# An antibody Fv against the Moraxella equi PIN domain

Target, the PIN domain from Moraxella equi: MMASYLLDTHTLLWWWVCPSSLSANARAQIANKDNQIFISLINLWELGIKYQKGKLPIAQKAVEWFEILAKEDGFVILSTKLIHARTASSYQQAHSDPFDRMLVAQAECERLILSRPYQTLLTKQKTILVQCKL

Starting Fv, with heavy (H:) and light (L:) chains each numbered sequentially: VH: QVQLVQSGAEVKKPGASVKVSCKASGYTFTDYDMHWVRQAPGQGLEWMGYISAFFGDTEYNQKFKDRVTMTRDTSTSTVYMELSSLRSEDTAVYYCARVDHESFGIYYWGQGTLVTVSS VL: DVVMTQSPLSLPVTLGQPASISCRSSQSLEEQRPYTFLHWFQQRPGQSPRRLIYKISNRDSGVPDRFSGSGSGTDFTLKISRVEAEDVGVYYCSQSNLFSETFGGGTKVEIK

All structures and binding outcomes here were computed, not measured.

## CDR-L1, CDR-H2 and the loops around them

Step 1 was the swap L:Y35M, and with it binding was expected to decrease relative to the starting design. L:Tyr35 had lain against target residues Trp16, Leu69, Glu72 and Asp73, hydrogen bonding to Asp73. Methionine has neither a ring nor a hydroxyl, which may explain the loss, although the variant could not be placed reliably. The starting Fv remained the working design.

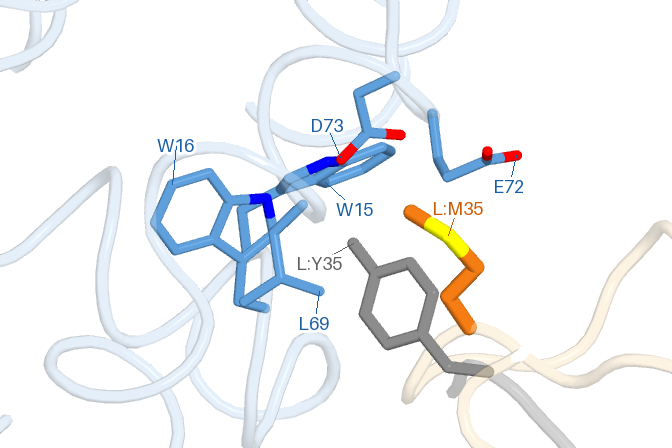
L:Y35M is shown with the old side chain in gray, the new one in orange, and target residues Trp15, Trp16, Leu69, Glu72 and Asp73 in blue. These views use one predicted model apiece and draw its polar contacts as dashes; the text counts only contacts that most of the models share.

In step 2, H:F55L yielded a binder predicted to grip far less firmly than the working design. H:Phe55 had spread across the target's Tyr51, Gln52, Gln60, Val63 and Glu64. The leucine's position was uncertain, but the result suggested that this patch needed a broad, flat ring more than hydrophobicity alone. The swap was dropped.

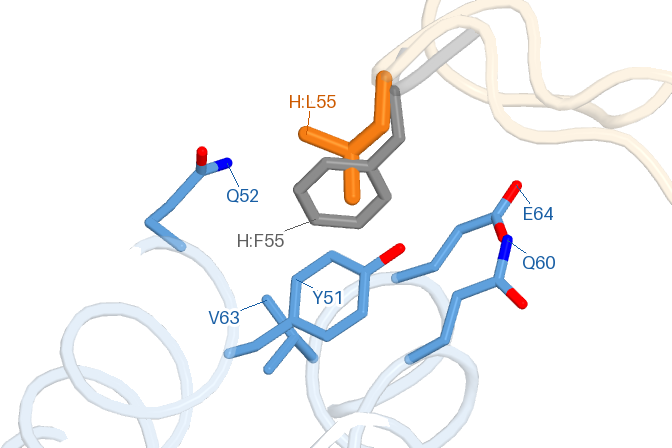
H:F55L is overlaid on the earlier pose beside target Tyr51, Gln52, Gln60, Val63 and Glu64.

With H:D57S and L:L98M included in step 3, the binder was expected to underperform the working design. H:Asp57 had hydrogen bonded to target Tyr51, and L:Leu98 had rested on Lys61, Trp65 and Leu69. Serine's shorter reach or methionine's flexibility could have been responsible, but no dependable structure emerged. Neither was kept.

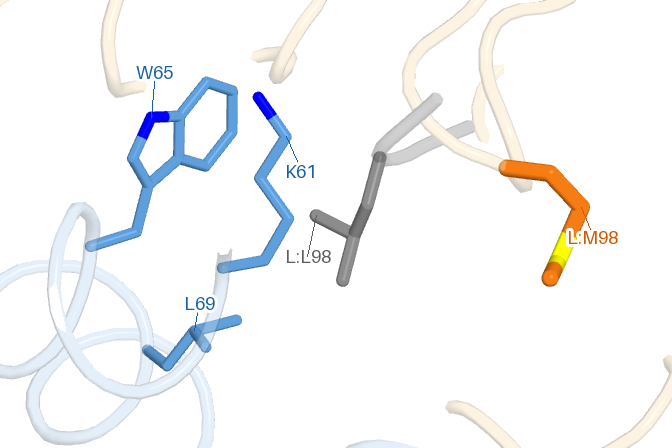
L:L98M is overlaid on the earlier pose near target Lys61, Trp65 and Leu69.

The step 4 complex, bearing H:F54Y and H:D57T, was predicted to be tighter than that of the working design. Neither ring at H:54 made a lasting target contact, and H:Thr57 only grazed the target's Tyr51 and Gln60 where aspartate had bonded to Tyr51. These contacts did not explain the gain. Both swaps entered the working design.

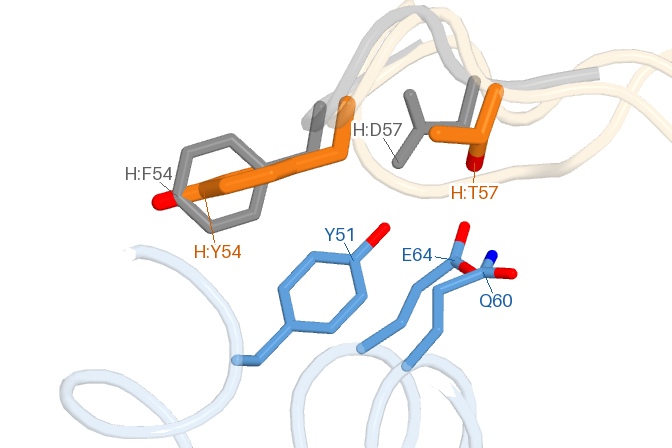
H:D57T and H:F54Y are shown with target Tyr51, Gln60 and Glu64.

## Around target Lys61 and Trp65

Once H:Y50E and H:T57F were introduced in step 5, predicted binding fell sharply. H:Tyr50 had leaned on target Lys61, while H:Thr57 had brushed Tyr51 and Gln60. Glutamate can pair with lysine, but it offers no ring for the lysine's aliphatic stem, and phenylalanine may have been too bulky at H:57. Without a reliable pose the cause stayed open, and the pair was discarded.

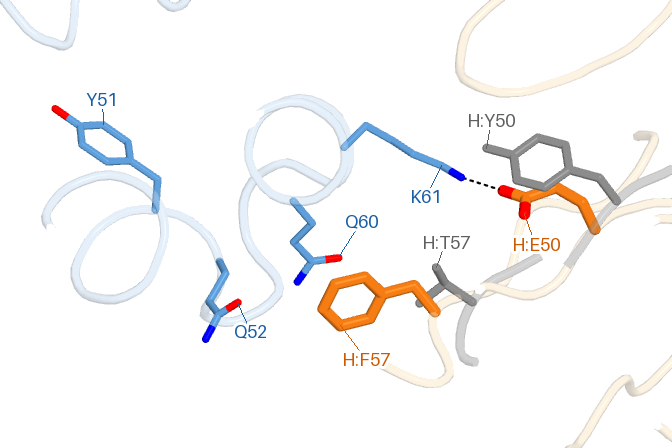
H:T57F and H:Y50E are shown with target Tyr51, Gln52, Gln60 and Lys61.

In step 6, H:D33P and L:F99L gave a binder modelled as holding the target much less firmly. Both original residues had engaged target Lys61, H:Asp33 through a salt bridge and L:Phe99 through packing. The swaps removed an acid that sat close to the like-charged Glu64, but losing the bridge, losing the ring or constraining the loop with proline probably outweighed any relief. The variant had no clear placement and was set aside.

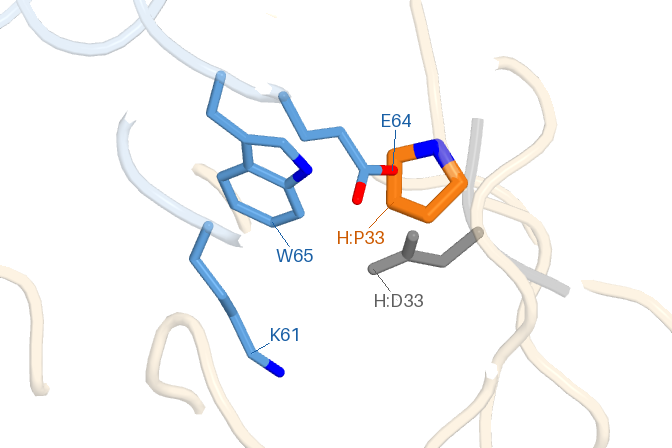
H:D33P is shown with target Lys61, Glu64 and Trp65.

Carrying H:H101W, the step 7 binder was expected to fall far short of the working design. H:His101 had fitted against the target's Trp65 and Ile68. Such a hydrophobic surface might seem to suit tryptophan, but the larger ring system may have lacked room, an idea the uncertain pose could not confirm. Histidine stayed.

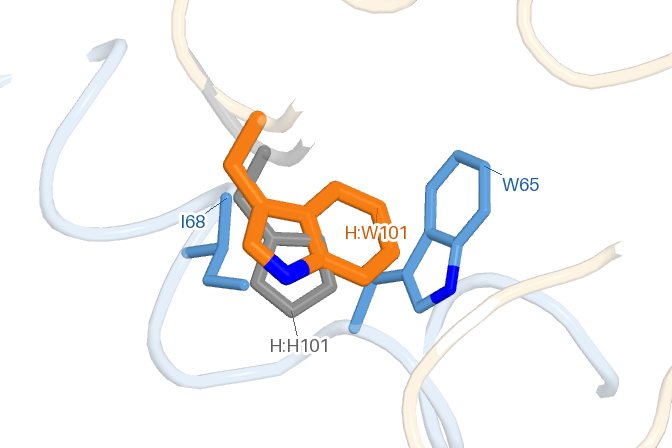
H:H101W is shown with target Trp65 and Ile68.

In step 8, the complex bearing L:L98W was computed to be much tighter. L:Leu98 had touched the target's Lys61, Trp65 and Leu69, with a backbone hydrogen bond to Lys61. Tryptophan gave up that bond and the Trp65 contact, kept its packing against Lys61 and Leu69, and reached Trp16 and Val17. The indole probably helped by covering hydrophobic surface across two helical segments. Elsewhere, L:Phe99 picked up Trp65 and H:Tyr54 met Glu64, while H:Phe55 lost Val63. The swap joined the working design.

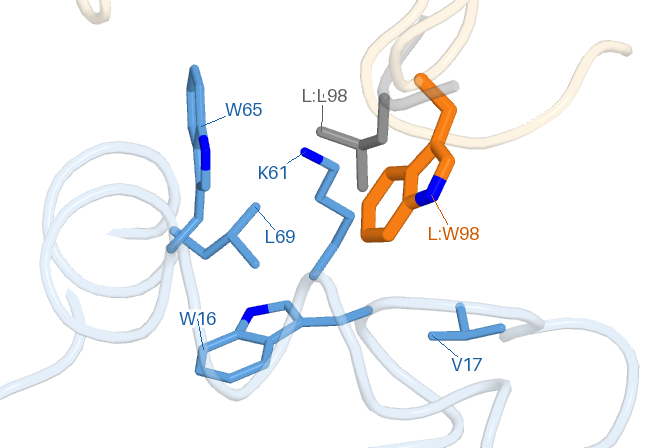
L:L98W is shown with target Trp16, Val17, Lys61, Trp65 and Leu69.

## The light-chain loops

With L:Q32L and L:D60S in step 9, binding was expected to stay about level with the working design. Neither position engaged the target consistently before or after, which fitted the lack of effect from the added hydrophobicity and removed charge. The pair was not carried forward.

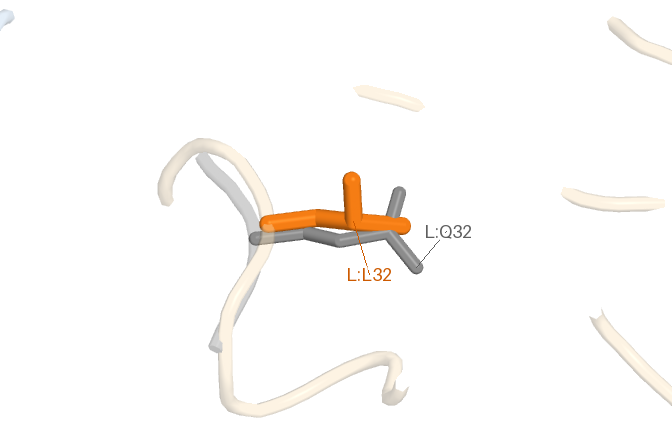
L:Q32L is shown with no target residue near enough to draw.

In step 10, L:N97S produced a binder with a much weaker predicted grip. L:Asn97 had made no stable contact with the target, and the variant could not be positioned with confidence, so the contacts offered no explanation. An effect on the loop carrying L:Trp98 and L:Phe99 was possible in this sequence context. The working design was unchanged.

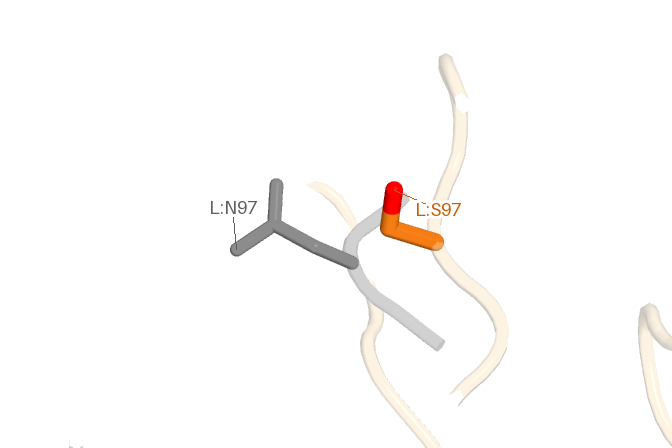
L:N97S is shown with no target residue within drawing range.

As long as it carried L:W98F and L:F99M, the step 11 binder was predicted to trail the working design by a wide margin. L:Trp98 had spanned the target's Trp16, Val17, Lys61 and Leu69, with L:Phe99 alongside on Lys61 and Trp65. Both replacements were still hydrophobic, suggesting that size and shape mattered, though no trustworthy pose showed how. Both were dropped.

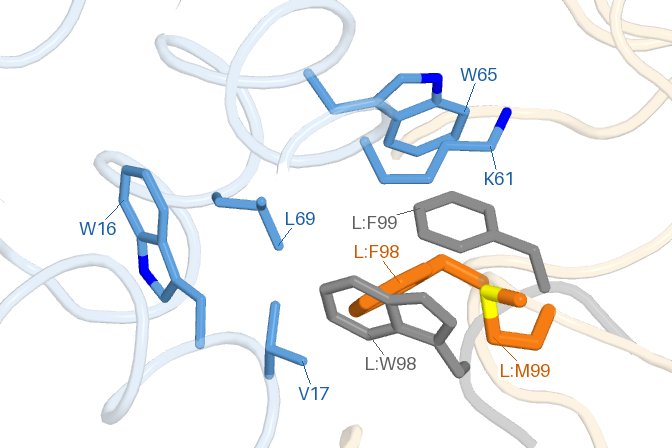
L:W98F and L:F99M are overlaid on the earlier pose with target Trp16, Val17, Lys61, Trp65 and Leu69.

## Along the helical face from target Gln60 to Glu72

The step 12 complex, with H:D33S and H:T57D, was modelled as far looser than that of the working design. H:Asp33 had formed its salt bridge with target Lys61, and H:Thr57 by now had a hydrogen bond to Gln60. Serine could not supply the charge, so losing the bridge was again a plausible cause. However, aspartate also undid part of step 4, and the variant's placement was unresolved. Neither swap was retained.

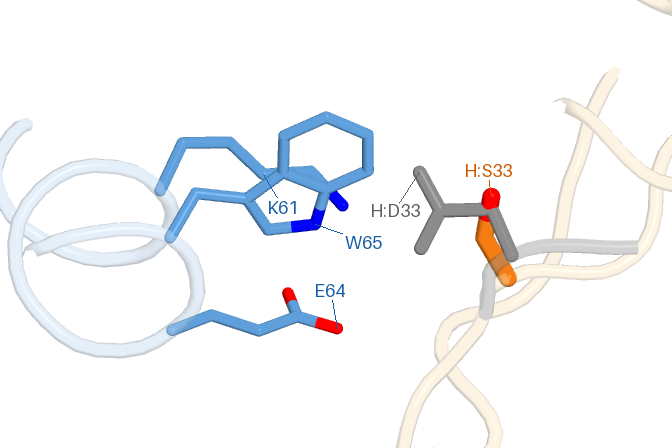
H:D33S is overlaid on the earlier pose with target Lys61, Glu64 and Trp65.

In step 13, H:H101K and L:W98L yielded a binder expected to hold on far less firmly. H:Lys101 still lay against the target's Trp65 and Ile68. L:Leu98 regained the backbone bond to Lys61 but let go of Trp16 and Val17. H:Tyr54 and H:Phe55 also lost Glu64, and L:Phe99 lost Trp65, although H:Thr57 gained a hydrogen bond to Tyr51. Much of this reversed step 8, pointing to the missing indole, but a charge beside hydrophobic residues may have added to the cost. The pair was rejected.

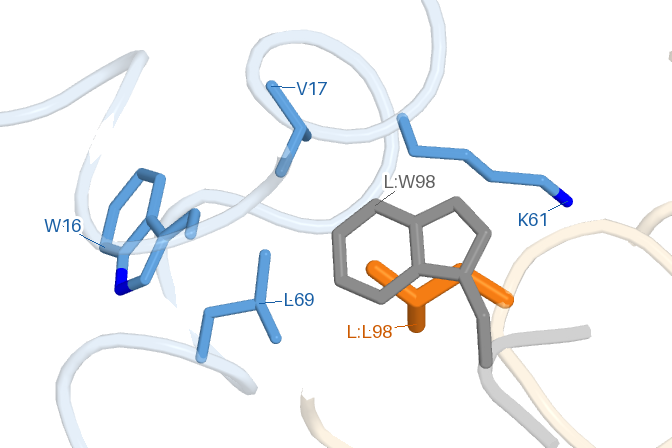
L:W98L is shown with target Trp16, Val17, Lys61 and Leu69.

Once H:V99A and H:F104S were made in step 14, binding was expected to drop steeply. H:Val99 had touched target Trp65, and H:Phe104 had covered Trp65, Ile68, Leu69 and Glu72. Shrinking both probably stripped much of the nonpolar cover from this face, although the variant's pose was unreliable. The working design kept valine and phenylalanine.

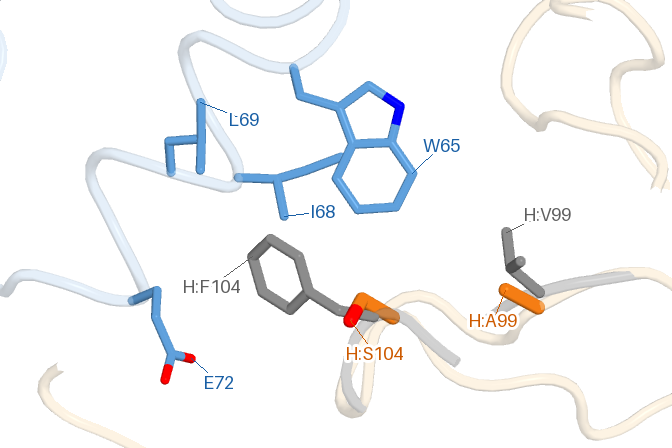
H:F104S and H:V99A are overlaid on the earlier pose with target Trp65, Ile68, Leu69 and Glu72.

With H:A53F and L:N97S included in step 15, the binder was predicted to outbind the working design. H:Ala53 had made no persistent contact, whereas phenylalanine reached the target's Glu64 and Trp65. Nearby, H:Phe55 recovered Val63 and gained a backbone hydrogen bond to Glu64. L:Ser97, like the asparagine, had no regular target partner. Because L:N97S alone had fared badly on the same working design, the new ring was the likely source of the gain, though why serine was now tolerated remained unclear. Both swaps were carried forward.

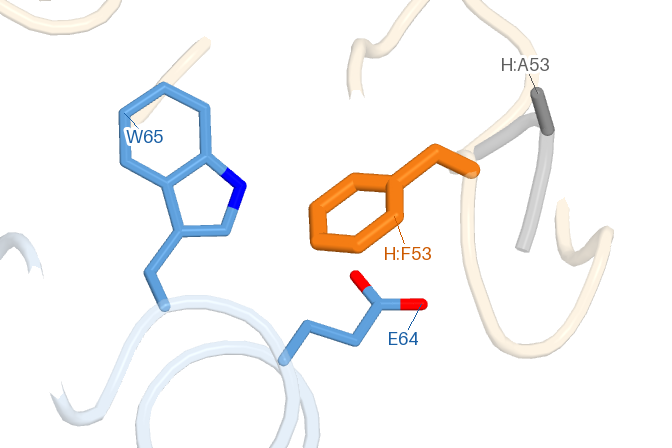
H:A53F is shown with target Glu64 and Trp65.

In step 16, the complex bearing H:D100Y and H:F104S was predicted to be much looser. H:Asp100 had only skimmed target Trp65, while H:Phe104 had lain across Trp65, Ile68, Leu69 and Glu72. Neither replacement kept a steady contact. H:Val99 also lost Trp65, and H:His101 lost Trp65 and Ile68, as though CDR-H3 had disengaged. The shared outcome with step 14 cast suspicion on H:F104S, but that swap was never tested alone. The pair was dropped.

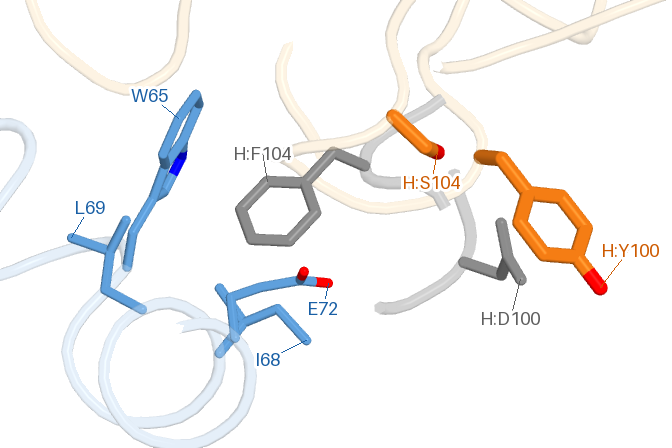
H:F104S and H:D100Y are shown with target Trp65, Ile68, Leu69 and Glu72.

## The whole interface

The best design came from step 15 and carried H:A53F, H:F54Y, H:D57T, L:N97S and L:L98W. It had a confidently modelled interface and was predicted to bind far better than the starting Fv.

Its sequence: VH: QVQLVQSGAEVKKPGASVKVSCKASGYTFTDYDMHWVRQAPGQGLEWMGYISFYFGTTEYNQKFKDRVTMTRDTSTSTVYMELSSLRSEDTAVYYCARVDHESFGIYYWGQGTLVTVSS VL: DVVMTQSPLSLPVTLGQPASISCRSSQSLEEQRPYTFLHWFQQRPGQSPRRLIYKISNRDSGVPDRFSGSGSGTDFTLKISRVEAEDVGVYYCSQSSWFSETFGGGTKVEIK

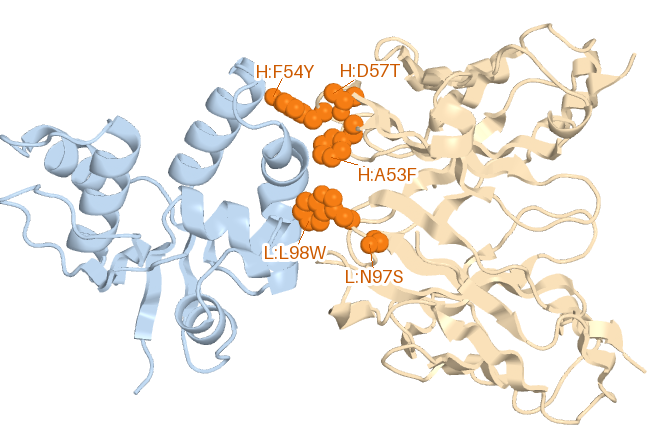
The whole final complex is shown with the target in pale blue, the binder in pale orange and the side chains that differ from the start as orange spheres.

The predictions favored broad aromatic cover of the target's helical surface. Single swaps gave the clearest evidence: tryptophan at L:98 to reach Trp16 and Val17, phenylalanine at H:55 over Tyr51, Gln60, Val63 and Glu64, and tyrosine at L:35 to combine packing with a hydrogen bond to Asp73. Paired swaps supported phenylalanine at H:53 against Glu64 and Trp65, H:Tyr54 together with H:Thr57, and hydrophobic cover of the Trp65 patch by H:Val99 and H:Phe104.

The favored designs also surrounded target Lys61 with an acid at H:33 and rings at H:50 and L:99, although none of these was varied alone. L:Lys55 formed a salt bridge with Glu72 and was never changed.

The predictions argued against trading contacting rings for smaller or more flexible side chains, even hydrophobic ones, and against removing the charge partner of Lys61. Added bulk was favored where it reached new surface, as at L:98 and H:53, but histidine was preferred to tryptophan at H:101. Positions without target contacts were not automatically free to change: L:N97S was strongly disfavored alone and appeared in an improved design only alongside H:A53F.